# Side-chain replacements in a minibinder against a DUF1987 protein

The target is a DUF1987 domain-containing protein from Bacteroidota, possibly a single domain of it: MSDLKTSEKLVIEPTFTTPEIIFDPSNNRFFIGGNSYPENSLKFYSPVLAWLEQFVQRHTPRPEPLVLEVKLEYFNTSTAKVLLDLFRHFEALHEKGQPVQIRWVYLQEDTEMEDAGLDYQAAVKVPFELVPINDPEA

The starting design is a helical minibinder of 79 residues: PTLAERYINSALTLEKIAKRYFPGEEEEIREILMSFLIEVAKVLKEHGEYSEESRKKLKKAHDELEKALMELKKRLESQ

Here is the predicted structure of the unmutated complex.
């Protein structure tokens, strides 16, 4: 048995330039939503990536799927690179035996977000579902 | 969609987001968007849609739009 310390959850409140982030292992909730064009992407995302690195290292796989929901209305080029690095951590969980899925949630008319989702789907080695929606607030 | 259309759609998304976060600032947000759209029109007129010059200038115009919205955020957060 491993002494599974209660993983501290990571909660970042949204601004109009930075996303809401909720990584809460105790409730099996992993979410990134809102908008991402931070002035300094490395500064904003470094603690997020550090949290994920620790989580992957300490996590004991469970049969319940771990589902990351990504619901971004806008993101810039620097965020695009960081998102790939972030997804690599979820791949590492999957390689340890944790069932993992990523859900890419986007407005159905947003063809650029759909294209980005297709690019990530082709690049990552975990199940990656494109989820078109009609209403951003639903 | 063309490259210019992609940047315009991106700018319209940013305008919608900014208006949602700062509804009292609609006029300044509109001015920021209009500056971007004017620059796009100028770039297309001077360089056409498919030139390397247009590609560079459209990206620069969009970067300036993001910077202007970031400066608005900074100003409002200091109040």
């Amino acid at each position: 048995m491993s002494d599974l310390k209660t993983s501290e959850k990571l909660v970042i409140e949204p601004t109009f330039t930075t996303p809401e982030i909720i990584f809460d292992p105790s409730n099996n909730r992993f979410f990134i939503g809102g908008n991402s064009y931070p002035e300094n992407s490395l500064k904003f995302y470094s603690p997020v990536l550090a949290w994920l690195e620790q989580f992957v290292q300490r996590h004991t796989p469970r049969p319940e799927p771990l589902v990351l929901e990504v619901k971004l209305e806008y993101f810039n080029t620097s965020t695009a690179k960081v998102l790939l690095d972030l997804f690599r951590h979820f791949e590492a969980l999957h390689e340890k035996g944790q069932p993992v899925q990523i859900r890419w949630v986007y407005l159905q008319e947003d063809t650029e977000m759909e294209d980005a989702g297709l690019d990530y789907q082709a690049a990552v080695k975990v199940p990656f579902e494109l989820v078109p929606i009609n209403d951003p607030e639903a | 969609p063309t490259l210019a259309e992609r940047y315009i759609n991106s700018a319209l998304t940013l305008e919608k987001i900014a208006k949602r976060y700062f509804p009292g600032e609609e006029e300044e947000i509109r001015e920021i968007l209009m500056s971007f759209l004017i620059e796009v029109a100028k770039v297309l007129k001077e360089h056409g849609e498919y030139s390397e010059e247009s590609r560079k200038k459209l990206k620069k115009a969009h970067d300036e739009l993001e910077k202007a919205l970031m400066e608005l955020k900074k100003r409002l957060e200091s109040q």

The site consists mainly of target loops. These present the aromatic rings of Phe16, Tyr37 and Tyr74, polar residues such as Thr15, Thr17 and Asn35, and the acidic Glu39 and Glu73. A target helix adds Glu112. The binder meets this surface chiefly with its first and third helices.

All structures and outcomes below come from a structural model, so they are plausible predictions that no experiment has checked. Each mutant is made from, and compared with, the best design so far, called the parent. Replacements always refer to binder residues.

## 1. Lys73Asn

Replacing Lys73 with asparagine greatly improves the modelled interface. From the third helix, the lysine lies against target Phe16 and Thr17. Asparagine touches only Phe16, and binder Met70 also loses contact with target Pro38. The contacts therefore do not explain the gain, although a short, neutral side chain may be easier to accommodate beside an aromatic ring than a long, charged one. This mutant becomes the parent.

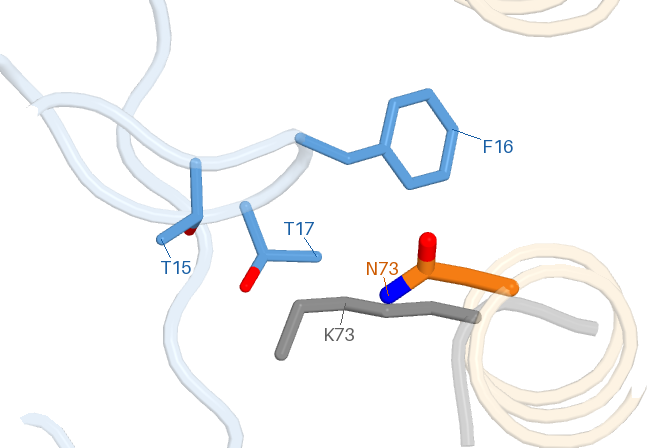
Lys73Asn beside target Thr15, Phe16 and Thr17, with the old side chain in gray, the new one in orange and target residues in blue. The close-ups each come from a single predicted structure, whose polar contacts are dashed; a bond that most other predictions lack is treated as absent in the text.

## 2. Arg20Leu

The Arg20Leu mutant ranks worse. Arg20, on the first helix, forms a salt bridge with target Glu73, whereas leucine finds no lasting contact with the target. A hydrocarbon side chain cannot pair with a carboxylate, so the missing charge interaction is the likely cost. The parent keeps Arg20.

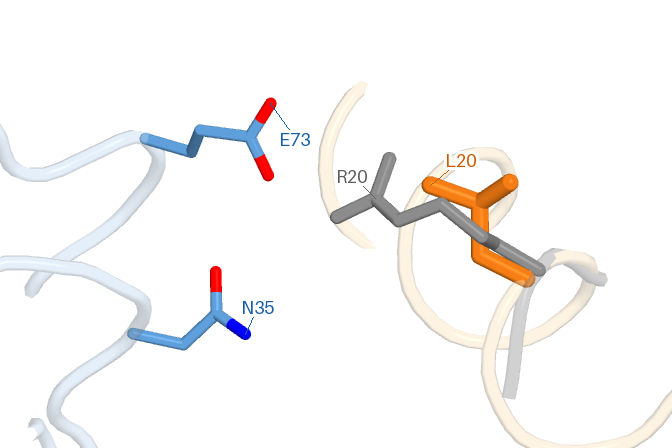
Arg20Leu with target Asn35 and Glu73.

## 3. Ala18Val

Ala18Val is expected to reduce affinity sharply. Both side chains touch target Phe16 from the first helix, but with valine the binder shifts on the target. Binder Arg6 no longer packs against target Glu112, binder Ile17 leaves target Phe16, and binder Tyr21 loses its hydrogen bond to the backbone of target Thr15. A new hydrogen bond from binder Glu66 to target Asn76 does not compensate. The branched valine probably needs more room than this position offers, and alanine is retained.

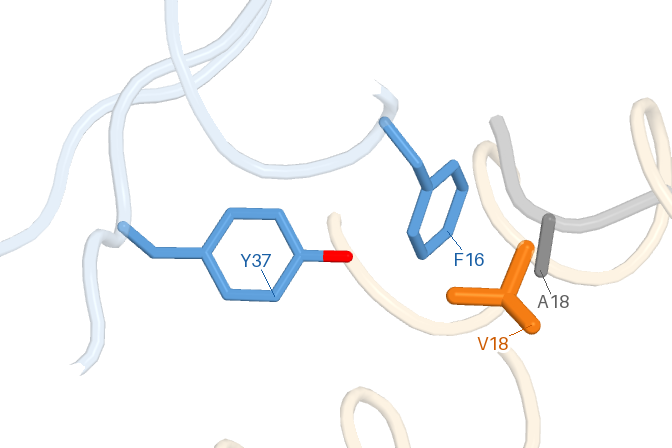
Ala18Val near target Phe16 and Tyr37.

## 4. Ser10Tyr

With Ser10Tyr, predicted binding is improved. The small serine on the first helix only grazes target Tyr74, while tyrosine packs against both Tyr74 and Glu112. Binder His62 also gains a hydrogen bond to target Tyr74. The large ring appears to fill space that serine leaves empty, and its polar tip is a reasonable neighbor for a glutamate. Tyr10 is carried forward.

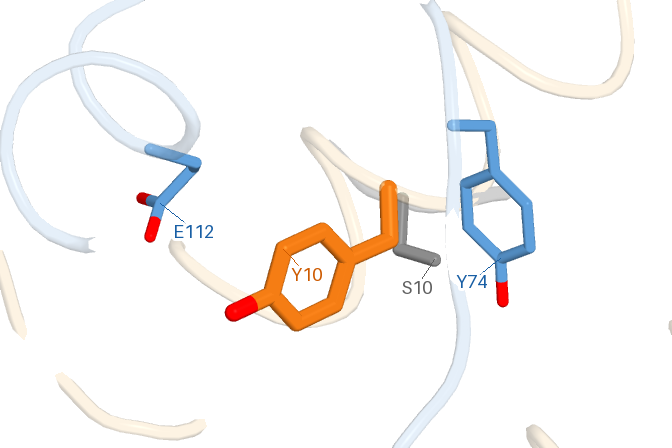
Ser10Tyr with target Tyr74 and Glu112.

## 5. Asn9Tyr and Met34Asp

Together, Asn9Tyr and Met34Asp are expected to enhance affinity. Asn9, on the first helix, scarcely reaches target Glu112. Tyrosine rests against both Asp110 and Glu112 of the target and forms a hydrogen bond to Asp110. Position 34, on the second helix, has no persistent target contact as either methionine or aspartate. The new contacts make Tyr9 the obvious candidate, but a double mutant cannot show which replacement is responsible. Both pass into the new parent.

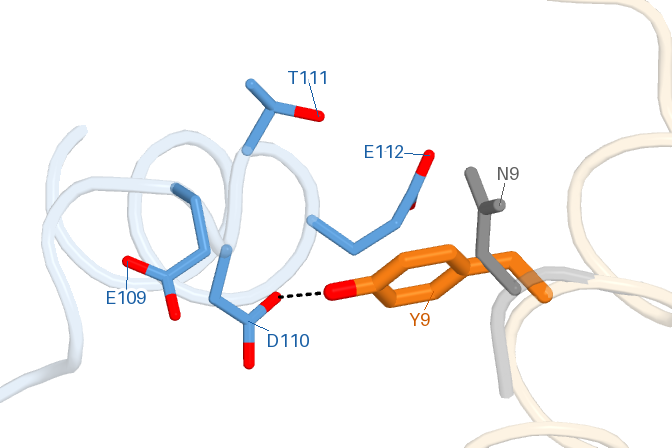
Asn9Tyr alongside target Glu109, Asp110, Thr111 and Glu112.

## 6. Glu66Leu

The modelled interface deteriorates with Glu66Leu. In the parent, Glu66 on the third helix packs against target Tyr37 and Tyr74 and forms hydrogen bonds to Tyr74 and Asn76. Leucine preserves the packing but cannot make those bonds. Binder His62 gains packing against target Tyr74, while binder Thr13 loses it. Despite its aromatic neighbors, position 66 seems to benefit from a polar end group, and the glutamate stays.

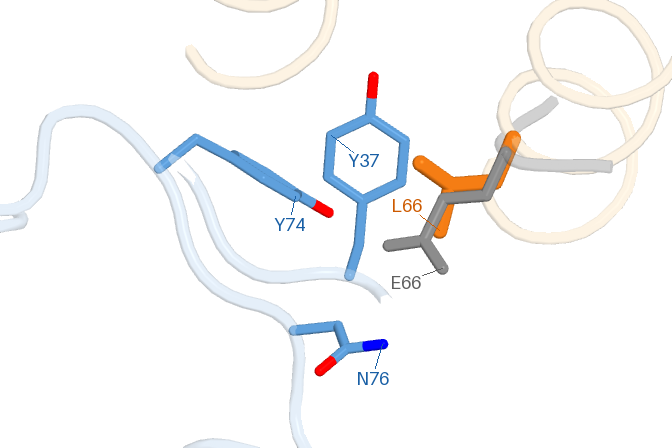
Glu66Leu among target Tyr37, Tyr74 and Asn76.

## 7. Leu14Phe

Leu14Phe makes the design less likely to bind, by the model. Either side chain packs against target Tyr37 and Tyr74 from the first helix, so the differences lie elsewhere. Binder Pro1 gains contact with target Thr111, and binder His62 with target Tyr74. However, binder Tyr9 loses its hydrogen bond to target Asp110 and its packing against Glu112, and binder Tyr10 loses a hydrogen bond that it makes to target Glu112 in the parent. The bulkier ring may disturb the seating of the helix. Leu14 is kept.

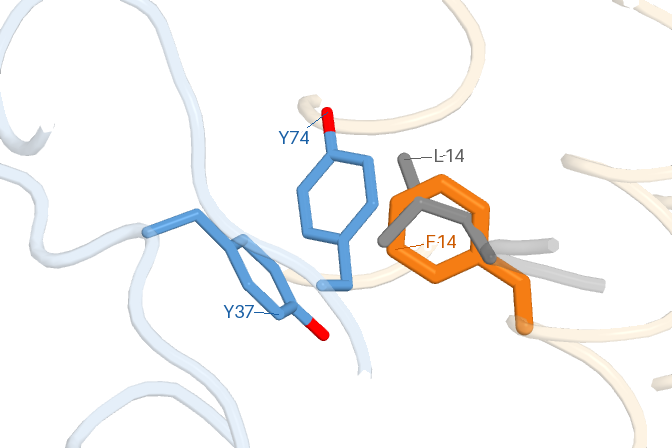
Leu14Phe with target Tyr37 and Tyr74.

## 8. Tyr9Asn

The reversion Tyr9Asn leaves predicted binding essentially unchanged. Asparagine gives up the tyrosine's contacts with target Asp110 and its packing against Glu112, but forms its own hydrogen bond to Glu112. Binder Tyr10 loses its bond to that glutamate.

Because this mutant still carries Asp34, it casts doubt on Tyr9 as the source of the gain in mutant 5. Met34Asp may contribute in a way the contacts do not reveal. With no advantage to the reversion, the parent keeps Tyr9.

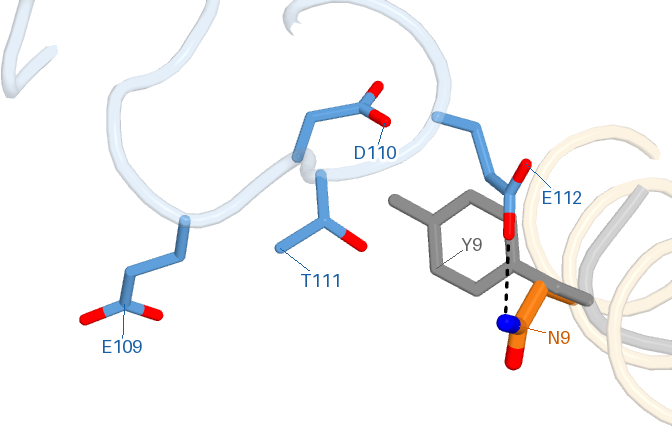
Tyr9Asn alongside target Glu109, Asp110, Thr111 and Glu112.

## 9. Glu66Gln and Leu69Tyr

The mutant combining Glu66Gln and Leu69Tyr ranks far worse, and the model cannot place it reliably on the target. Both positions lie on the third helix, where Glu66 engages target Tyr37, Tyr74 and Asn76, and Leu69 packs against target Phe16. Glutamine removes a charge and alters the hydrogen-bonding pattern, while tyrosine may crowd Phe16. Either could be at fault, and neither is adopted.

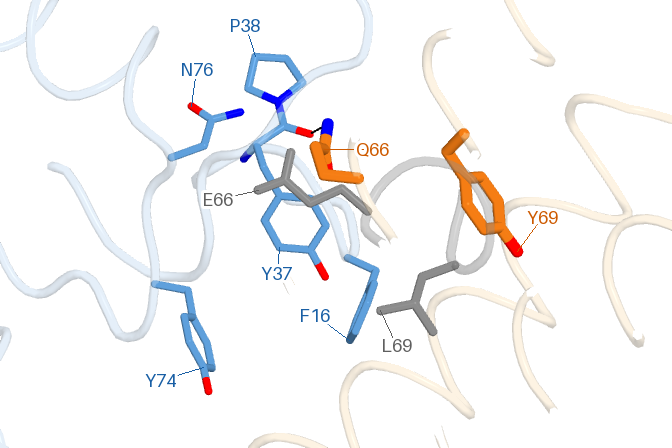
Glu66Gln and Leu69Tyr with target Phe16, Tyr37, Pro38, Tyr74 and Asn76.

## 10. Arg6Leu and Asn73His

Predicted binding is reduced when Arg6Leu accompanies Asn73His. Arg6, early in the first helix, packs against target Glu112 and forms a salt bridge with it. Leucine keeps only the packing. At binder position 73, histidine touches target Phe16 as asparagine does. The lost salt bridge is the simpler explanation, though a cost from the larger histidine cannot be excluded. The parent stands.

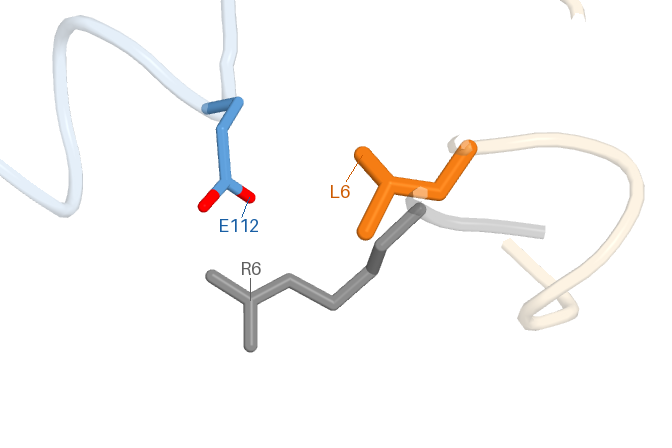
Arg6Leu next to target Glu112.

## 11. Tyr10Ser and Asp63Asn

Tyr10Ser with Asp63Asn gives a design that ranks worse. Serine surrenders the tyrosine's packing and hydrogen bond at target Glu112 and hardly reaches target Tyr74. Hydrogen bonds from binder His62 to target Tyr74 and from binder Glu66 to target Asn76 also disappear. Position 63, on the third helix, has no regular target contact in either form. Since Ser10Tyr alone was favorable in mutant 4, removing the ring probably accounts for the decline. Both replacements are discarded.

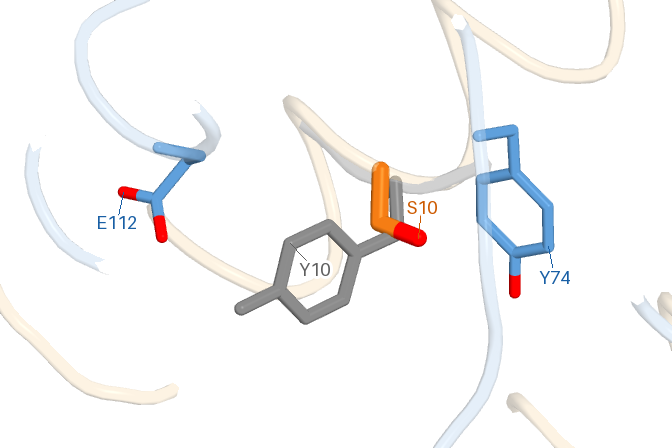
Tyr10Ser with target Tyr74 and Glu112.

## 12. Tyr21Met and Met70Phe

With Tyr21Met and Met70Phe, the modelled interface deteriorates severely. Tyr21, on the first helix, packs against target Thr15 and Phe16 and forms a hydrogen bond to the Thr15 backbone. Methionine retains only the Phe16 contact. On the third helix, Met70 touches target Tyr37 and Glu39, but phenylalanine touches only Glu39, and the salt bridge from binder Lys74 to that glutamate breaks. A rigid ring may fit less readily here than flexible methionine. With losses at both positions, the blame cannot be divided, and the parent is retained.

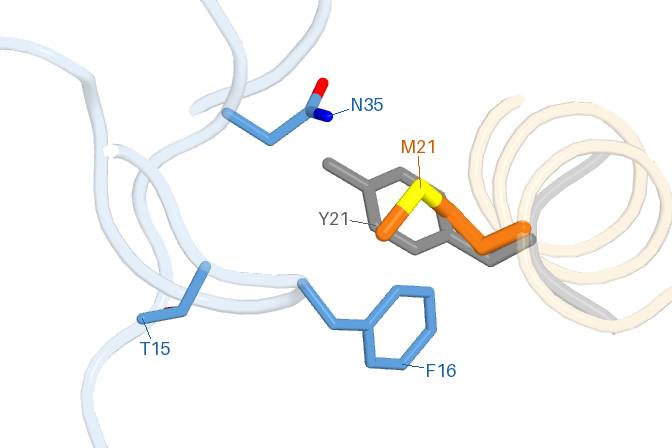
Tyr21Met near target Thr15, Phe16 and Asn35.

## 13. Phe22Tyr

The Phe22Tyr mutant ranks about level with the parent. From the loop after the first helix, either ring packs against target Phe16, so the added hydroxyl appears to be tolerated. Binder Ile17 loses contact with target Phe16, and binder Tyr21 loses its hydrogen bond to target Thr15, yet no clear penalty follows. A single modelled contact is thus not always decisive. Phe22 remains.

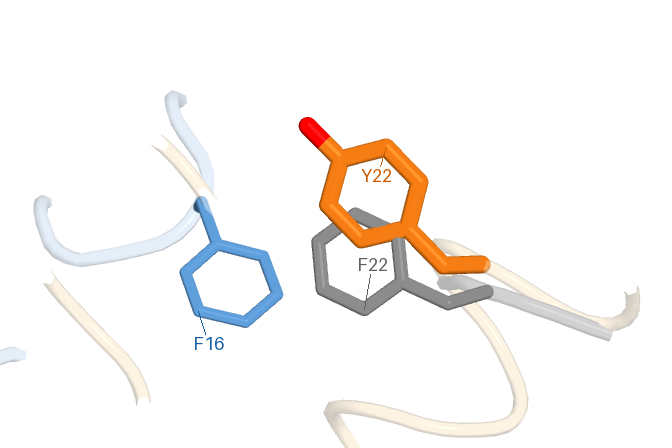
Phe22Tyr beside target Phe16.

## 14. Ala18Lys

Ala18Lys makes the design far less likely to bind, by the model, which finds no dependable pose for it. The methyl group of Ala18 sits against target Phe16, and lysine would bring a long chain and a charge into that space. The poor results for both valine and lysine suggest that this position has room only for a small side chain. Alanine stays.

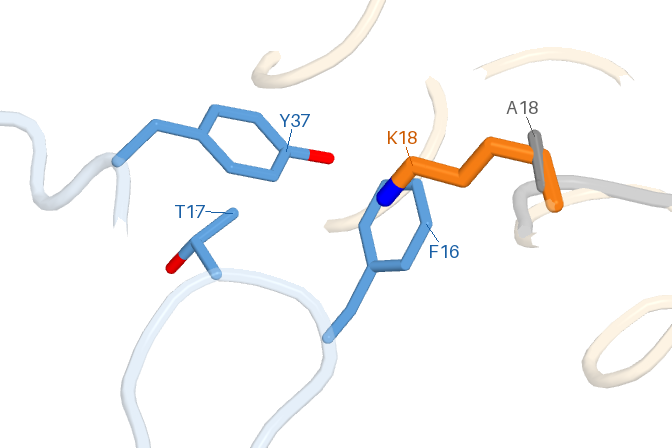
Ala18Lys laid onto the parent's pose, with target Phe16, Thr17 and Tyr37.

## 15. Ile17Glu and Glu66Leu

Pairing Ile17Glu with Glu66Leu is expected to reduce affinity greatly, and the binder's position becomes uncertain. In the parent, Ile17 on the first helix packs against target Phe16, Asn35 and Glu73. A glutamate here would put negative charge near target Glu73, while Leu66 cannot form hydrogen bonds to target Tyr74 and Asn76. Glu66Leu alone does less harm in mutant 6, so Ile17Glu probably adds to the damage. Neither replacement is kept.

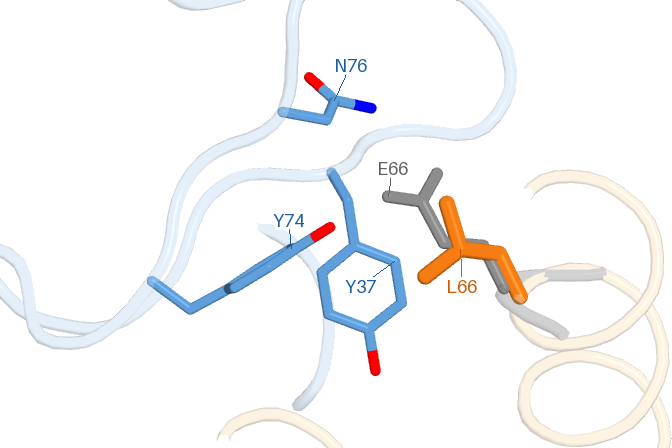
Glu66Leu laid onto the parent's pose, with target Tyr37, Tyr74 and Asn76.

## 16. Ile17Gln

Ile17Gln lowers predicted binding by a wide margin. Glutamine still packs against target Asn35 and Glu73, and even adds a hydrogen bond to Glu73, but it leaves Phe16. Binder Lys16 loses its salt bridge to target Glu73, and binder Tyr10 its hydrogen bond to target Glu112. Against target Tyr74, binder His62 gains packing and binder Thr13 loses it. Even without a charge, a polar side chain seems a poor substitute for the hydrophobic shape of isoleucine, which the parent retains.

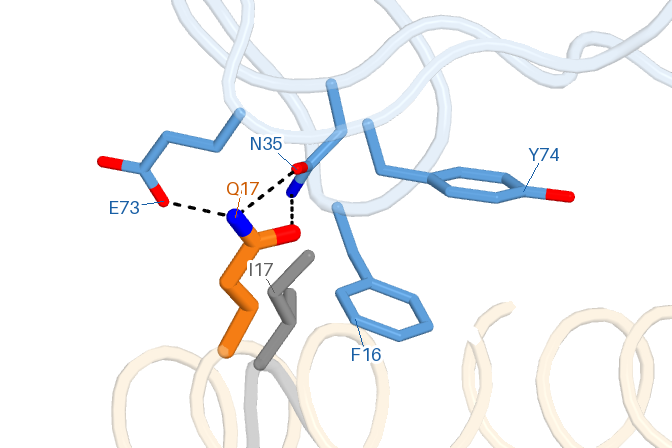
Ile17Gln among target Phe16, Asn35, Glu73 and Tyr74.

## 17. Arg20Leu and Leu69Met

The combination of Arg20Leu and Leu69Met ranks far worse and yields no trustworthy pose. Leu20 cannot form the salt bridge to target Glu73, and methionine changes the shape of the side chain that meets target Phe16 from position 69. The decline exceeds that for Arg20Leu alone in mutant 2, which suggests that Leu69Met adds a cost, at least in this combination. The parent is unchanged.

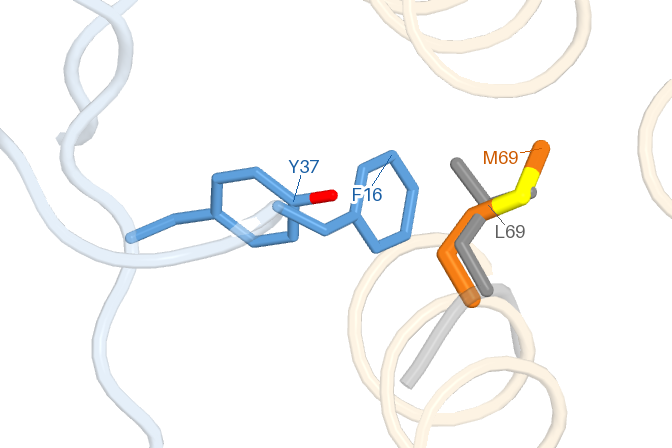
Leu69Met near target Phe16 and Tyr37.

## 18. Tyr10Asp and Met70Pro

A large fall in predicted binding follows Tyr10Asp with Met70Pro. Aspartate still touches target Tyr74 but loses the tyrosine's contacts with Glu112, which it may repel. Pro70 packs against target Thr17 and Tyr37, where methionine meets Tyr37 and Glu39. Proline also lacks the backbone hydrogen that a helix needs, so it may distort the third helix. Binder Arg6 loses both its packing and its salt bridge at target Glu112, and binder Lys16 loses its salt bridge to target Glu73. Either replacement could be damaging, and both are dropped.

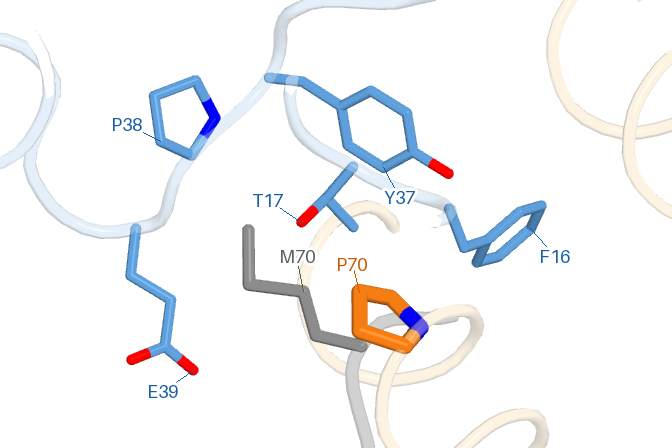
Met70Pro with target Phe16, Thr17, Tyr37, Pro38 and Glu39.

## 19. Arg6Ser and Glu66Ala

Arg6Ser with Glu66Ala leaves the design much less likely to bind, by the model, with no well-defined pose. Serine cannot replace the salt bridge from Arg6 to target Glu112, and alanine cannot supply the hydrogen bonds from Glu66 to target Tyr74 and Asn76. Shortening both side chains probably removes packing as well. Their separate effects are unresolved, and the parent is kept.

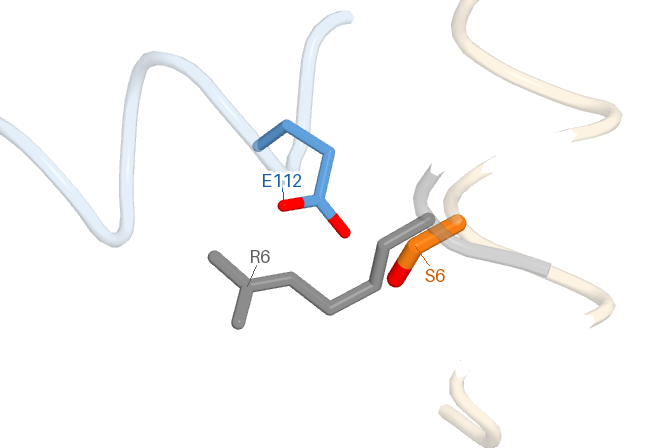
Arg6Ser laid onto the parent's pose, with target Glu112.

## The resulting design

The best design is mutant 5, which carries Asn9Tyr, Ser10Tyr, Met34Asp and Lys73Asn. It ranks far better than the starting design, and its interface is predicted with confidence.

Its sequence is: PTLAERYIYYALTLEKIAKRYFPGEEEEIREILDSFLIEVAKVLKEHGEYSEESRKKLKKAHDELEKALMELNKRLESQ

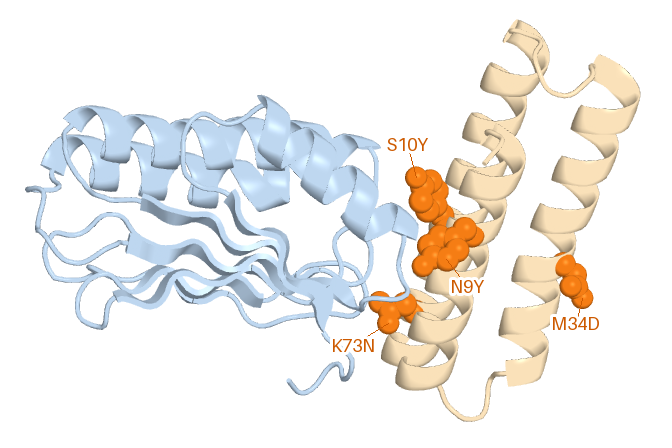
The final complex, with the target in pale blue, the binder in pale orange and the side chains that differ from the start as orange spheres.

## What the target wants from a binder

The predictions favor a closely fitted, largely hydrophobic surface around target Phe16, formed by binder Ile17, Ala18, Tyr21, Phe22 and Leu69. Position 17 does best as a hydrophobic residue and position 18 as a small one, while position 22 accepts either aromatic ring tested. At binder position 73, on the same patch, asparagine is strongly preferred to lysine.

Around target Tyr37 and Tyr74, the model favors leucine at binder position 14, a space-filling tyrosine at position 10 and a hydrogen-bonding glutamate at position 66. Position 9 accepts tyrosine or asparagine. The target's acidic residues are met by positive side chains: binder Arg6 pairs with target Glu112, binder Lys16 and Arg20 with target Glu73, and binder Lys74 with target Glu39. Of these, only Arg20 is tested alone, and the support for Tyr21, Leu69 and Met70 likewise comes from double mutants.

The predictions argue against extra bulk at positions 14 and 18, polar side chains at position 17, and leucine in place of the polar partners at positions 20 and 66. Acidic residues facing the target's glutamates and proline within the third helix are also best avoided, although that advice rests on double mutants and general chemistry.